The target was a transglycosylase SLT domain-containing protein from Microbulbifer.

Target sequence: MYQESNFDPKARSWVGAQGLMQVMPDTGKQVGETDLYDPQTSIRAGAKYMQWLHAKFEDKGITPDNMMWFTLASYNAGLGHVYDAQNLAETKGWDRNIWFDNVERAMLLLSDPQYYKKAQYGYARGQEPVDYVRKIEARFRSFVSLLEAQQRQSPSES

Starting minibinder: GEEEEEEELRKILKSLAQILGILTNIIREILRELAEGDLSEEEEKELRRDLFILALLAVVVIDDIAEVAEEIEEIEEEEQ

A model of the two together, with the target as the first chain:
Amino acid sequence: MYQESNFDPKARSWVGAQGLMQVMPDTGKQVGETDLYDPQTSIRAGAKYMQWLHAKFEDKGITPDNMMWFTLASYNAGLGHVYDAQNLAETKGWDRNIWFDNVERAMLLLSDPQYYKKAQYGYARGQEPVDYVRKIEARFRSFVSLLEAQQRQSPSES
Amino acid sequence: GEEEEEEELRKILKSLAQILGILTNIIREILRELAEGDLSEEEEKELRRDLFILALLAVVVIDDIAEVAEEIEEIEEEEQ
């Protein structure tokens, strides 16, 4: 669904709910331009993309938490760069199946010509996905706590 | 100009808030189904996968909201 360009900075910014849809532009174009801001279409497209990314890490001996981190890093930086970082981490003697302090470190190295010139997908601004995953981790825990509190308070509509 | 940019950002913020509201309602519905507990093992597994994916998406939207709000705040600070 995503077009061949890795990330137009304009398409990745918070223009980003539009840009989430622009990261998957065929969905928006196929359902018509007026549907770019349709919340239900946007949710479906985003969920399909997130699920597609998440599935890439299934059945590989990766823990559920790390699958989440790899999914978020892939959403931010592109799946190919995350694969490059996993491979580089392994060559460095780090654990390719652990994001924090392992693949995260390799991700940072992909901005260095010594490493990105040898990587299949080339240069990546590794600091961006590293910062993104750490920020989202904190917000995810807060969001889950909020949902659990609301469920205890009002478990049904009637 | 900056007034037009701020207006466009506020439209985007409103759209993101609508998306988050709908996401939250879907997530609550899934949680209700899981709590009712009349599901096969496969049905429960699918709902929990959906719940996880939608929760991730919701947090991404929350991050987008925060970024848009920050940009609006920066524009307003330049106007002062």

All structures and effects described here came from computation, and none was measured in an experiment.

In the first trial, replacing isoleucine 19 with methionine in the binder's first helix was predicted to make it a better binder than the starting design. Both side chains packed against the target's Pro39, Ser42 and Ile43, so flexible methionine may simply have fitted that patch more comfortably than branched isoleucine. The binder's Gln18 also reached the target's Pro39. Met19 was carried forward.

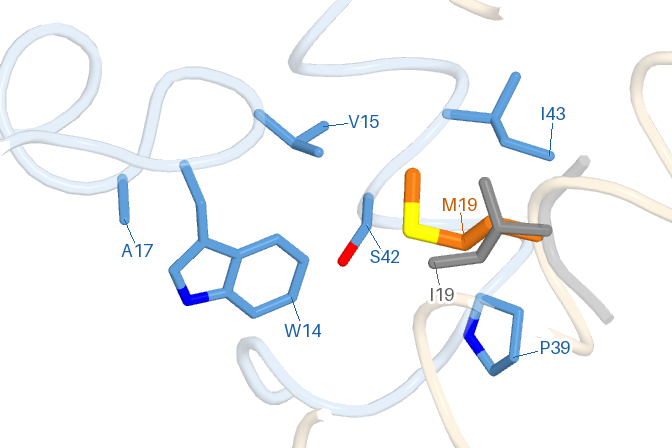
Isoleucine 19 to methionine near the target's Pro39, Ser42 and Ile43, with the old side chain in gray, the new one in orange and target residues in blue. In every panel, a dashed line is a polar contact in that particular model; the description keeps to bonds found in a majority of the models.

The second trial combined alanine 55 to arginine, leucine 56 to phenylalanine and glutamate 67 to lysine in the second helix, which the calculations indicated strongly disfavored complex formation. No reliable binding arrangement emerged. Ala55 had rested on the target's Phe143, and Leu56 among its Met50, Met68, Leu72 and Phe140. Extra bulk or charge on this hydrophobic surface could explain the result, as could a lysine near the target's Lys135.

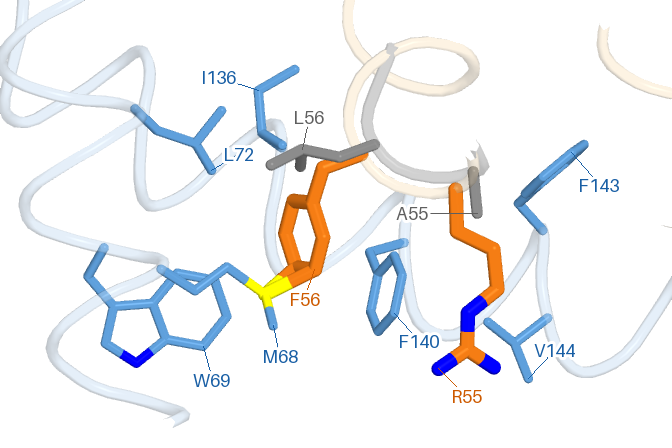
Leucine 56 to phenylalanine and alanine 55 to arginine, with the target's Met68, Leu72, Phe140 and Phe143.

Valine 60 to tryptophan, also in the second helix, seemed to hurt predicted binding. Valine had fitted against the target's Met50 and Tyr75, whereas the tryptophan variant could not be placed with confidence. The indole was probably too large for that space.

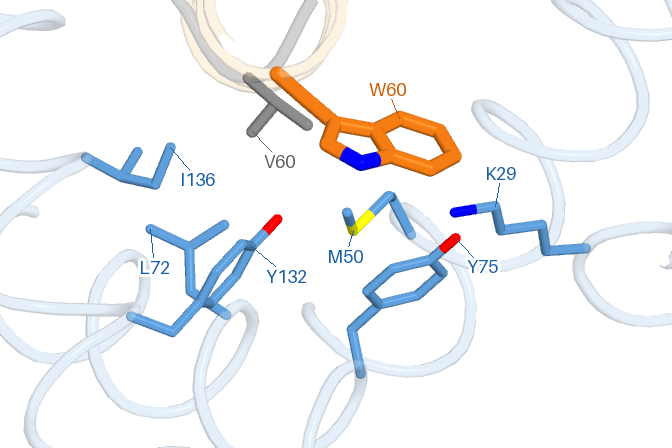
Valine 60 to tryptophan, with the target's Met50, Leu72 and Tyr75.

Aspartate 64 to asparagine, one turn further along, was flagged by the calculations as a possible large affinity loss. Aspartate had only grazed the target's Tyr75, yet no dependable complex was found without it. The two side chains are similar in size, which suggests that the charge mattered, although the contacts did not show why.

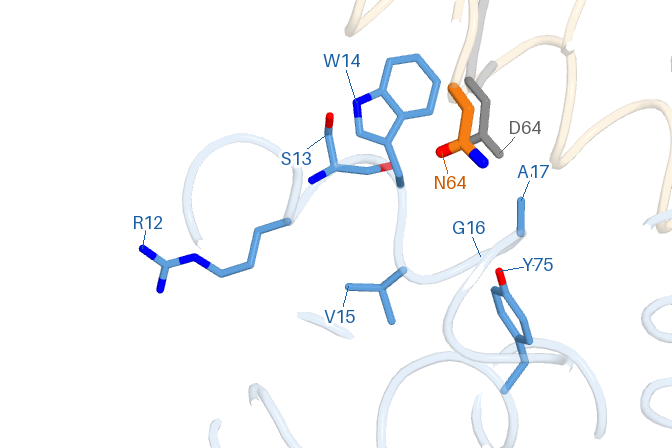
Aspartate 64 to asparagine, with the target's Trp14, Val15 and Tyr75.

Relative to the best design so far, valine 60 to phenylalanine was predicted to give a poorer binder. As with tryptophan, the modelled binding mode became uncertain, reinforcing the inference that the space by the target's Met50 and Tyr75 had little room for a ring.

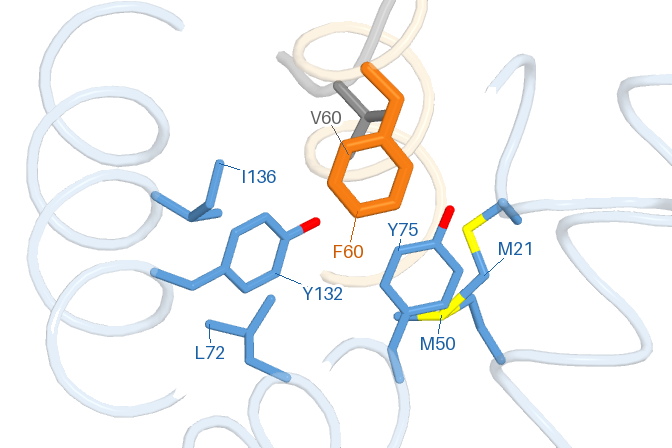
Valine 60 to phenylalanine, with the target's Met50, Tyr75 and Ile136.

The sixth trial paired leucine 57 to isoleucine with aspartate 64 to tryptophan, and the calculations indicated that this strongly disfavored the complex. No convincing structure resulted. Leu57 had lain on the target's helix at Ile43, Gly46 and Ala47, where different branching might fit badly. However, losing Asp64 alone had already been costly, so isoleucine could not be judged separately.

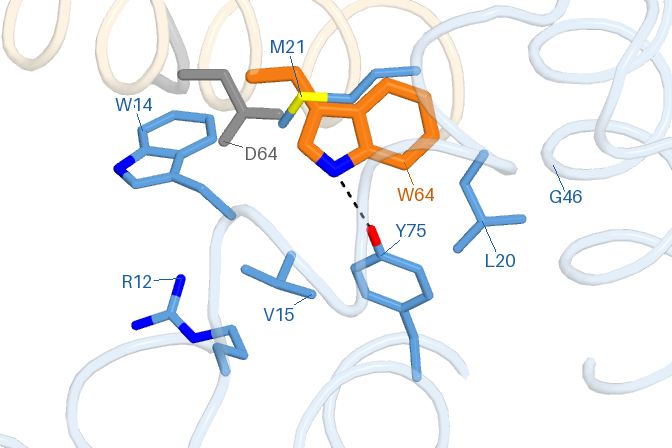
Aspartate 64 to tryptophan, with the target's Arg12, Trp14, Val15 and Tyr75.

Arginine 32 to isoleucine in the first helix, together with alanine 58 to valine in the second, appeared to weaken predicted binding. Neither residue at position 32 had a lasting target contact, and Val58 met the target's Phe143 just as alanine had. Elsewhere, the binder's Ile53 lost its packing on the target's Ala47, and Asp63 its packing on the target's Arg139, perhaps because the helix shifted.

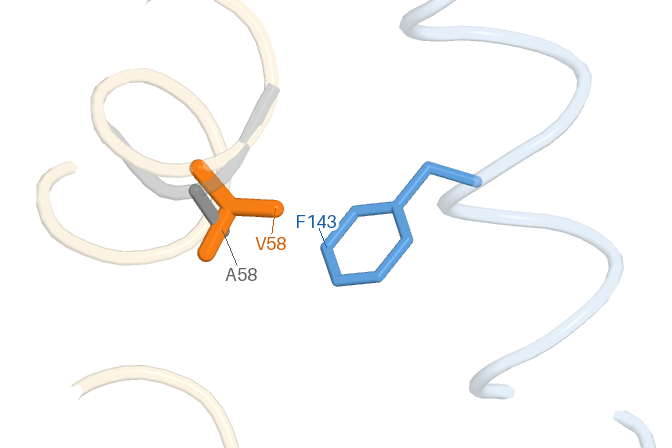
Alanine 58 to valine, beside the target's Phe143.

Isoleucine 53 to leucine with glutamate 67 to glutamine, both in the second helix, raised the prospect of a large loss in computed affinity. Ile53 had packed on the target's Ala47, Met50 and Gln51, while Glu67 had brushed its Lys135. The variant had no trustworthy placement, leaving open whether the altered shape or the lost charge was responsible.

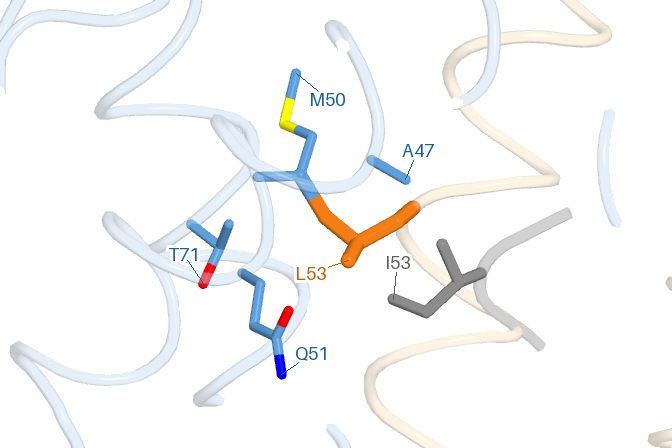
Isoleucine 53 to leucine, with the target's Ala47, Met50 and Gln51.

In the ninth trial, serine 15 to valine in the first helix and leucine 54 to tyrosine in the second were predicted to make a much better binder than the best design so far. Serine had packed on the target's Tyr37 and hydrogen bonded to its backbone. Valine gave up that bond but covered both Tyr37 and Pro39, rings that suit a nonpolar partner. Tyr54 only skimmed the target's Ile43 and Ala47, much as leucine had skimmed Ala47. The binder's Asp64 also gained a hydrogen bond to the backbone of the target's Val15. The replacements were not tested apart, and both were carried forward.

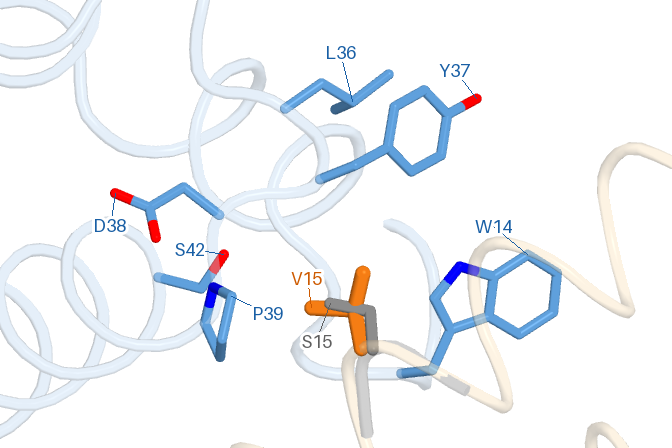
Serine 15 to valine, with the target's Tyr37, Asp38 and Pro39.

Next came glutamate 8 to lysine in the first helix, with phenylalanine 52 to glutamate and aspartate 63 to leucine in the second, a set calculated to be about neutral toward complex formation. Lys8 lost glutamate's hydrogen bond to the target's Tyr37. Glu52 hydrogen bonded to the target's His54 and still touched Met68, but no longer Phe140. Leu63 traded salt bridges with the target's Lys135 and Arg139 for packing on Tyr132, Lys135 and Ile136. Gains and losses may have cancelled, and none of these replacements was kept.

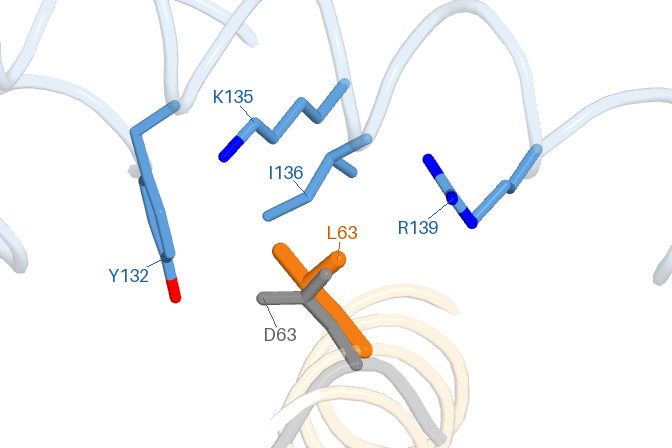
Aspartate 63 to leucine, with the target's Tyr132, Lys135, Ile136 and Arg139.

Leucine 16 to phenylalanine, in the first helix, seemed not to matter for predicted binding. Leucine had no consistent partner, while the ring reached the target's loop at Trp14 and Val15. The binder's Arg28 meanwhile lost its hydrogen bond to the target's Gln150. The added contact brought no net benefit, so leucine stayed.

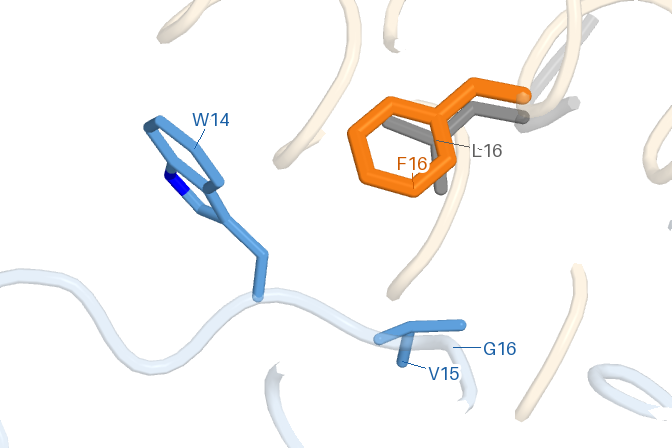
Leucine 16 to phenylalanine, with the target's Trp14, Val15 and Gly16.

Leucine 31 to phenylalanine, later in that helix, registered as probably making no difference to computed affinity and was set aside. It kept the contact with the target's Leu147 and exchanged Gln151 for Glu148, suggesting an edge position that tolerated either hydrophobic shape.

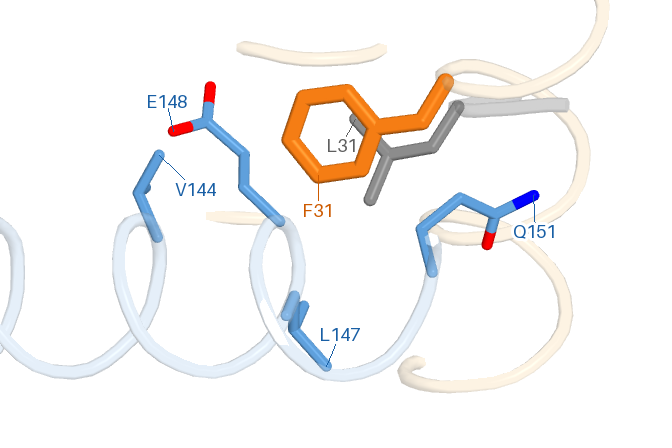
Leucine 31 to phenylalanine, with the target's Leu147, Glu148 and Gln151.

Compared with the best design so far, aspartate 64 to valine gave a poorer binder in the prediction. By now aspartate packed on the target's Trp14 and hydrogen bonded to the backbone of its Val15. Valine, whose side chain cannot form such a bond, held no regular contact. Given the asparagine result, the carboxylate itself was probably what suited this loop.

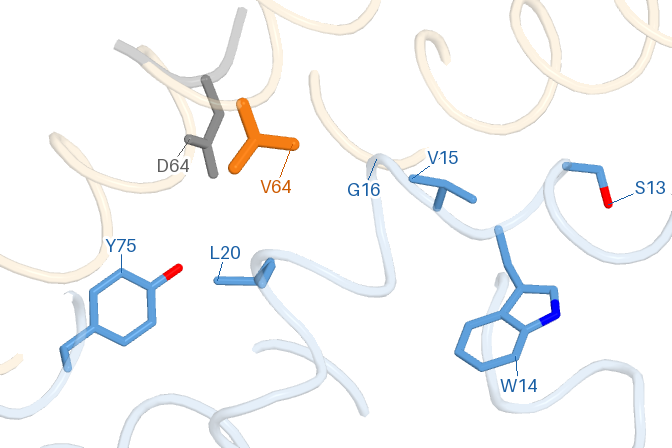
Aspartate 64 to valine, with the target's Trp14, Val15 and Gly16.

The fourteenth trial changed isoleucine 27 to arginine in the first helix, plus arginine 49 to isoleucine and tyrosine 54 to isoleucine in the second, and the calculations went strongly against complex formation. Arg27 kept the target's Leu147 but lost Phe143. Ile49 gave up a salt bridge with the target's Glu58 for packing on His54, and Ile54 lacked even tyrosine's light contacts. Any of these losses could have contributed.

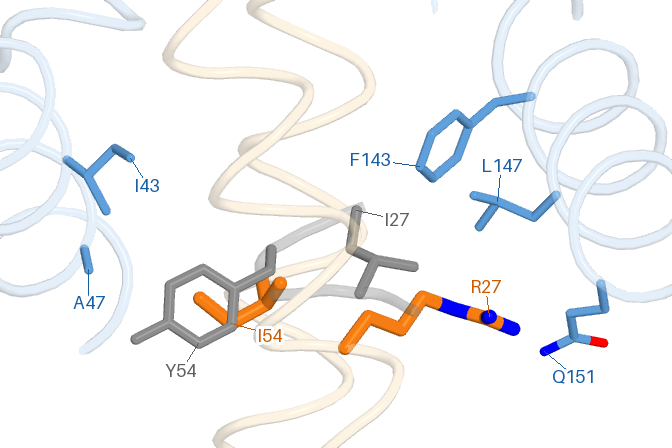
Isoleucine 27 to arginine and tyrosine 54 to isoleucine, with the target's Ile43, Ala47, Phe143 and Leu147.

Phenylalanine 52 to leucine, leucine 56 to phenylalanine and valine 61 to arginine, all in the second helix, appeared to hurt predicted binding badly. Leu52 lost the target's His54, and Arg61 merely grazed its Tyr75. Phe56 added the target's Met50 and Ile136 to leucine's partners, but the binder's Val15 and Leu57 came away from the target's Pro39 and Ile43, respectively. The larger ring may have pushed the binder out of position. Both variants containing Phe56 fared badly, though neither isolated it.

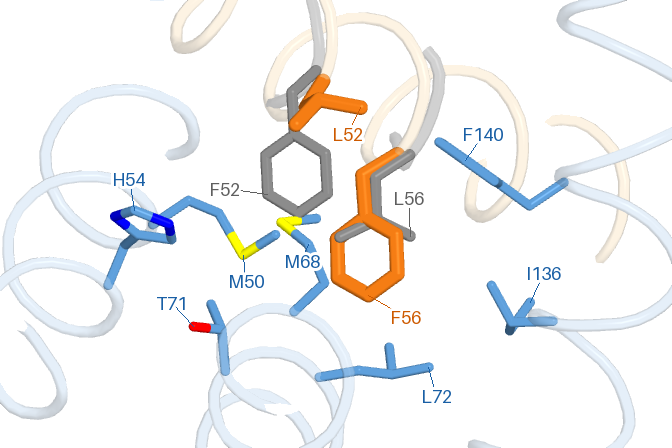
Leucine 56 to phenylalanine and phenylalanine 52 to leucine, with the target's Met50, His54, Met68, Leu72 and Phe140.

Aspartate 63 to asparagine, aspartate 64 to valine and glutamate 67 to threonine were together flagged as a possible drop in modelled affinity. Three negative charges left the second helix. Asn63 retained a hydrogen bond to the target's Arg139 in place of two salt bridges, Val64 moved to the target's Gly19, and Thr67 only brushed its Val15. The binder's Val60 also lost the target's Met50 and Tyr75. Since Val64 was unfavorable alone, the other two replacements could not be blamed with certainty.

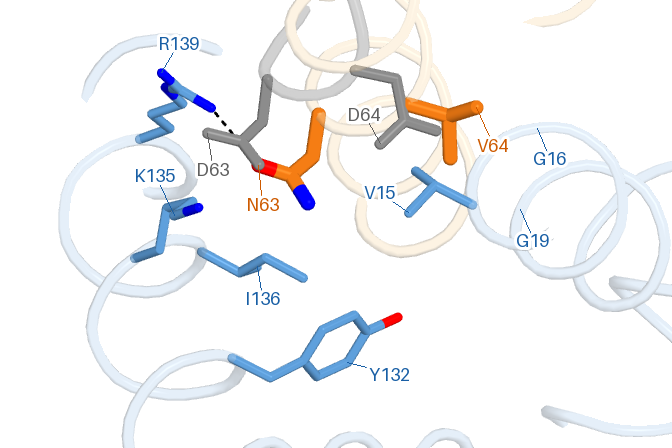
Aspartate 63 to asparagine and aspartate 64 to valine, with the target's Val15, Gly19, Lys135 and Arg139.

Leucine 23 to lysine, in the first helix, was predicted to yield a far poorer binder than the best design so far. Leucine had packed on the target's Ile43, and with lysine no credible complex was modelled. A positive charge may be poorly accommodated against that nonpolar residue.

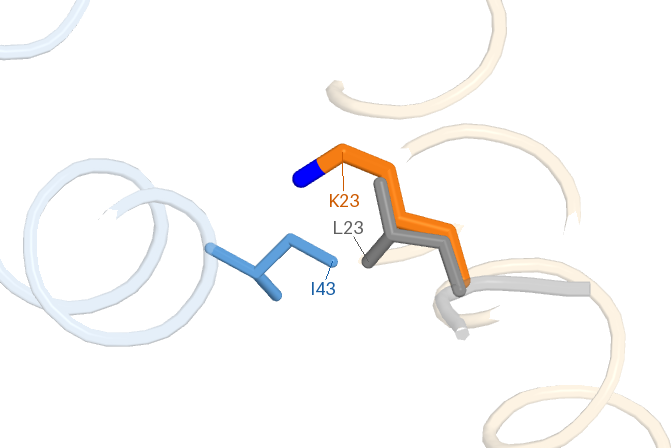
Leucine 23 to lysine, beside the target's Ile43.

Leucine 23 to glutamate with aspartate 63 to histidine was computed to leave complex formation about unchanged, and the pair was not adopted. Glu23 still packed on the target's Ile43, so the trouble with lysine was apparently more specific than charge of any kind. His63 exchanged aspartate's salt bridges for packing on the target's Tyr132, Lys135 and Ile136. One replacement may have offset the other.

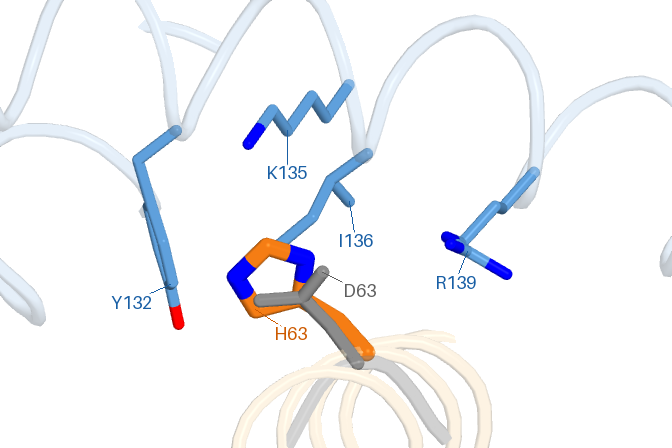
Aspartate 63 to histidine, with the target's Tyr132, Lys135, Ile136 and Arg139.

Arginine 28 to leucine in the first helix, with valine 59 to leucine and aspartate 63 to histidine in the second, seemed to help predicted binding. Leu28 lost the hydrogen bond to the target's Gln150 and found no new partner. Leu59 kept the target's Ile136 and Phe140 but left Arg139 and Phe143. His63 packed on the target's Tyr132, Lys135 and Ile136 while also hydrogen bonding to Arg139, which plausibly suited this partly polar patch. No single replacement could be credited, and all three were carried forward.

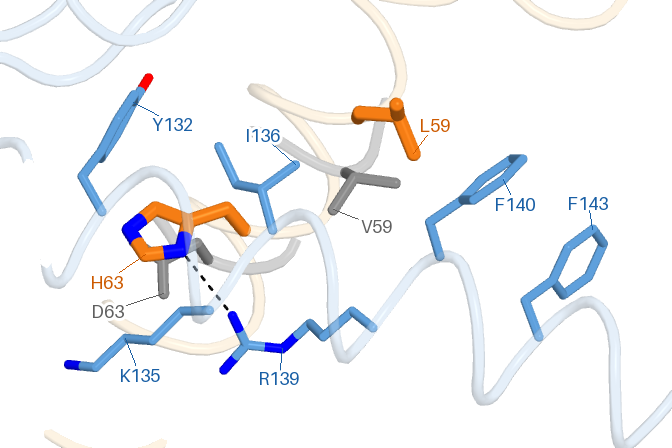
Aspartate 63 to histidine and valine 59 to leucine, with the target's Tyr132, Lys135, Ile136, Arg139 and Phe140.

That design was the best overall, with a confidently modelled interface and far better predicted binding than the start. Its replacements were Val15, Met19, Leu28, Tyr54, Leu59 and His63.

Final sequence: GEEEEEEELRKILKVLAQMLGILTNIILEILRELAEGDLSEEEEKELRRDLFIYALLALVVIHDIAEVAEEIEEIEEEEQ

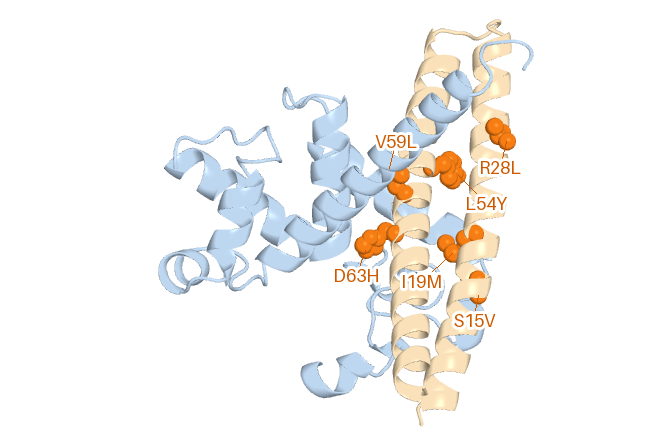
The final complex, with the target in pale blue, the binder in pale orange and side chains that differ from the start as orange spheres.

For this target, the predictions favored nonpolar side chains on the binder's first helix, with Val15, Met19, Ile22 and Leu23 covering the target's Tyr37, Pro39 and Ile43. On the second helix, they favored aliphatic residues of moderate size, Ile53, Leu56, Leu57, Leu59 and Val60, against the surface formed by the target's Ala47, Met50, Met68, Leu72, Tyr75, Ile136 and Phe140, with the binder's Phe52 and Tyr54 alongside. Further along that helix, the preferred design had Asp64 at the target's Trp14 and Val15 loop, Glu67 paired with the target's Lys135, and a histidine at 63 that could both pack and hydrogen bond.

The predictions argued against aromatic rings at binder position 60, lysine at 23 and replacing Asp64. Less certainly, because these changes came with others, they also disfavored phenylalanine at 56 and removing the charge at 67. Extra aromatic bulk at 16 or 31 offered no predicted gain.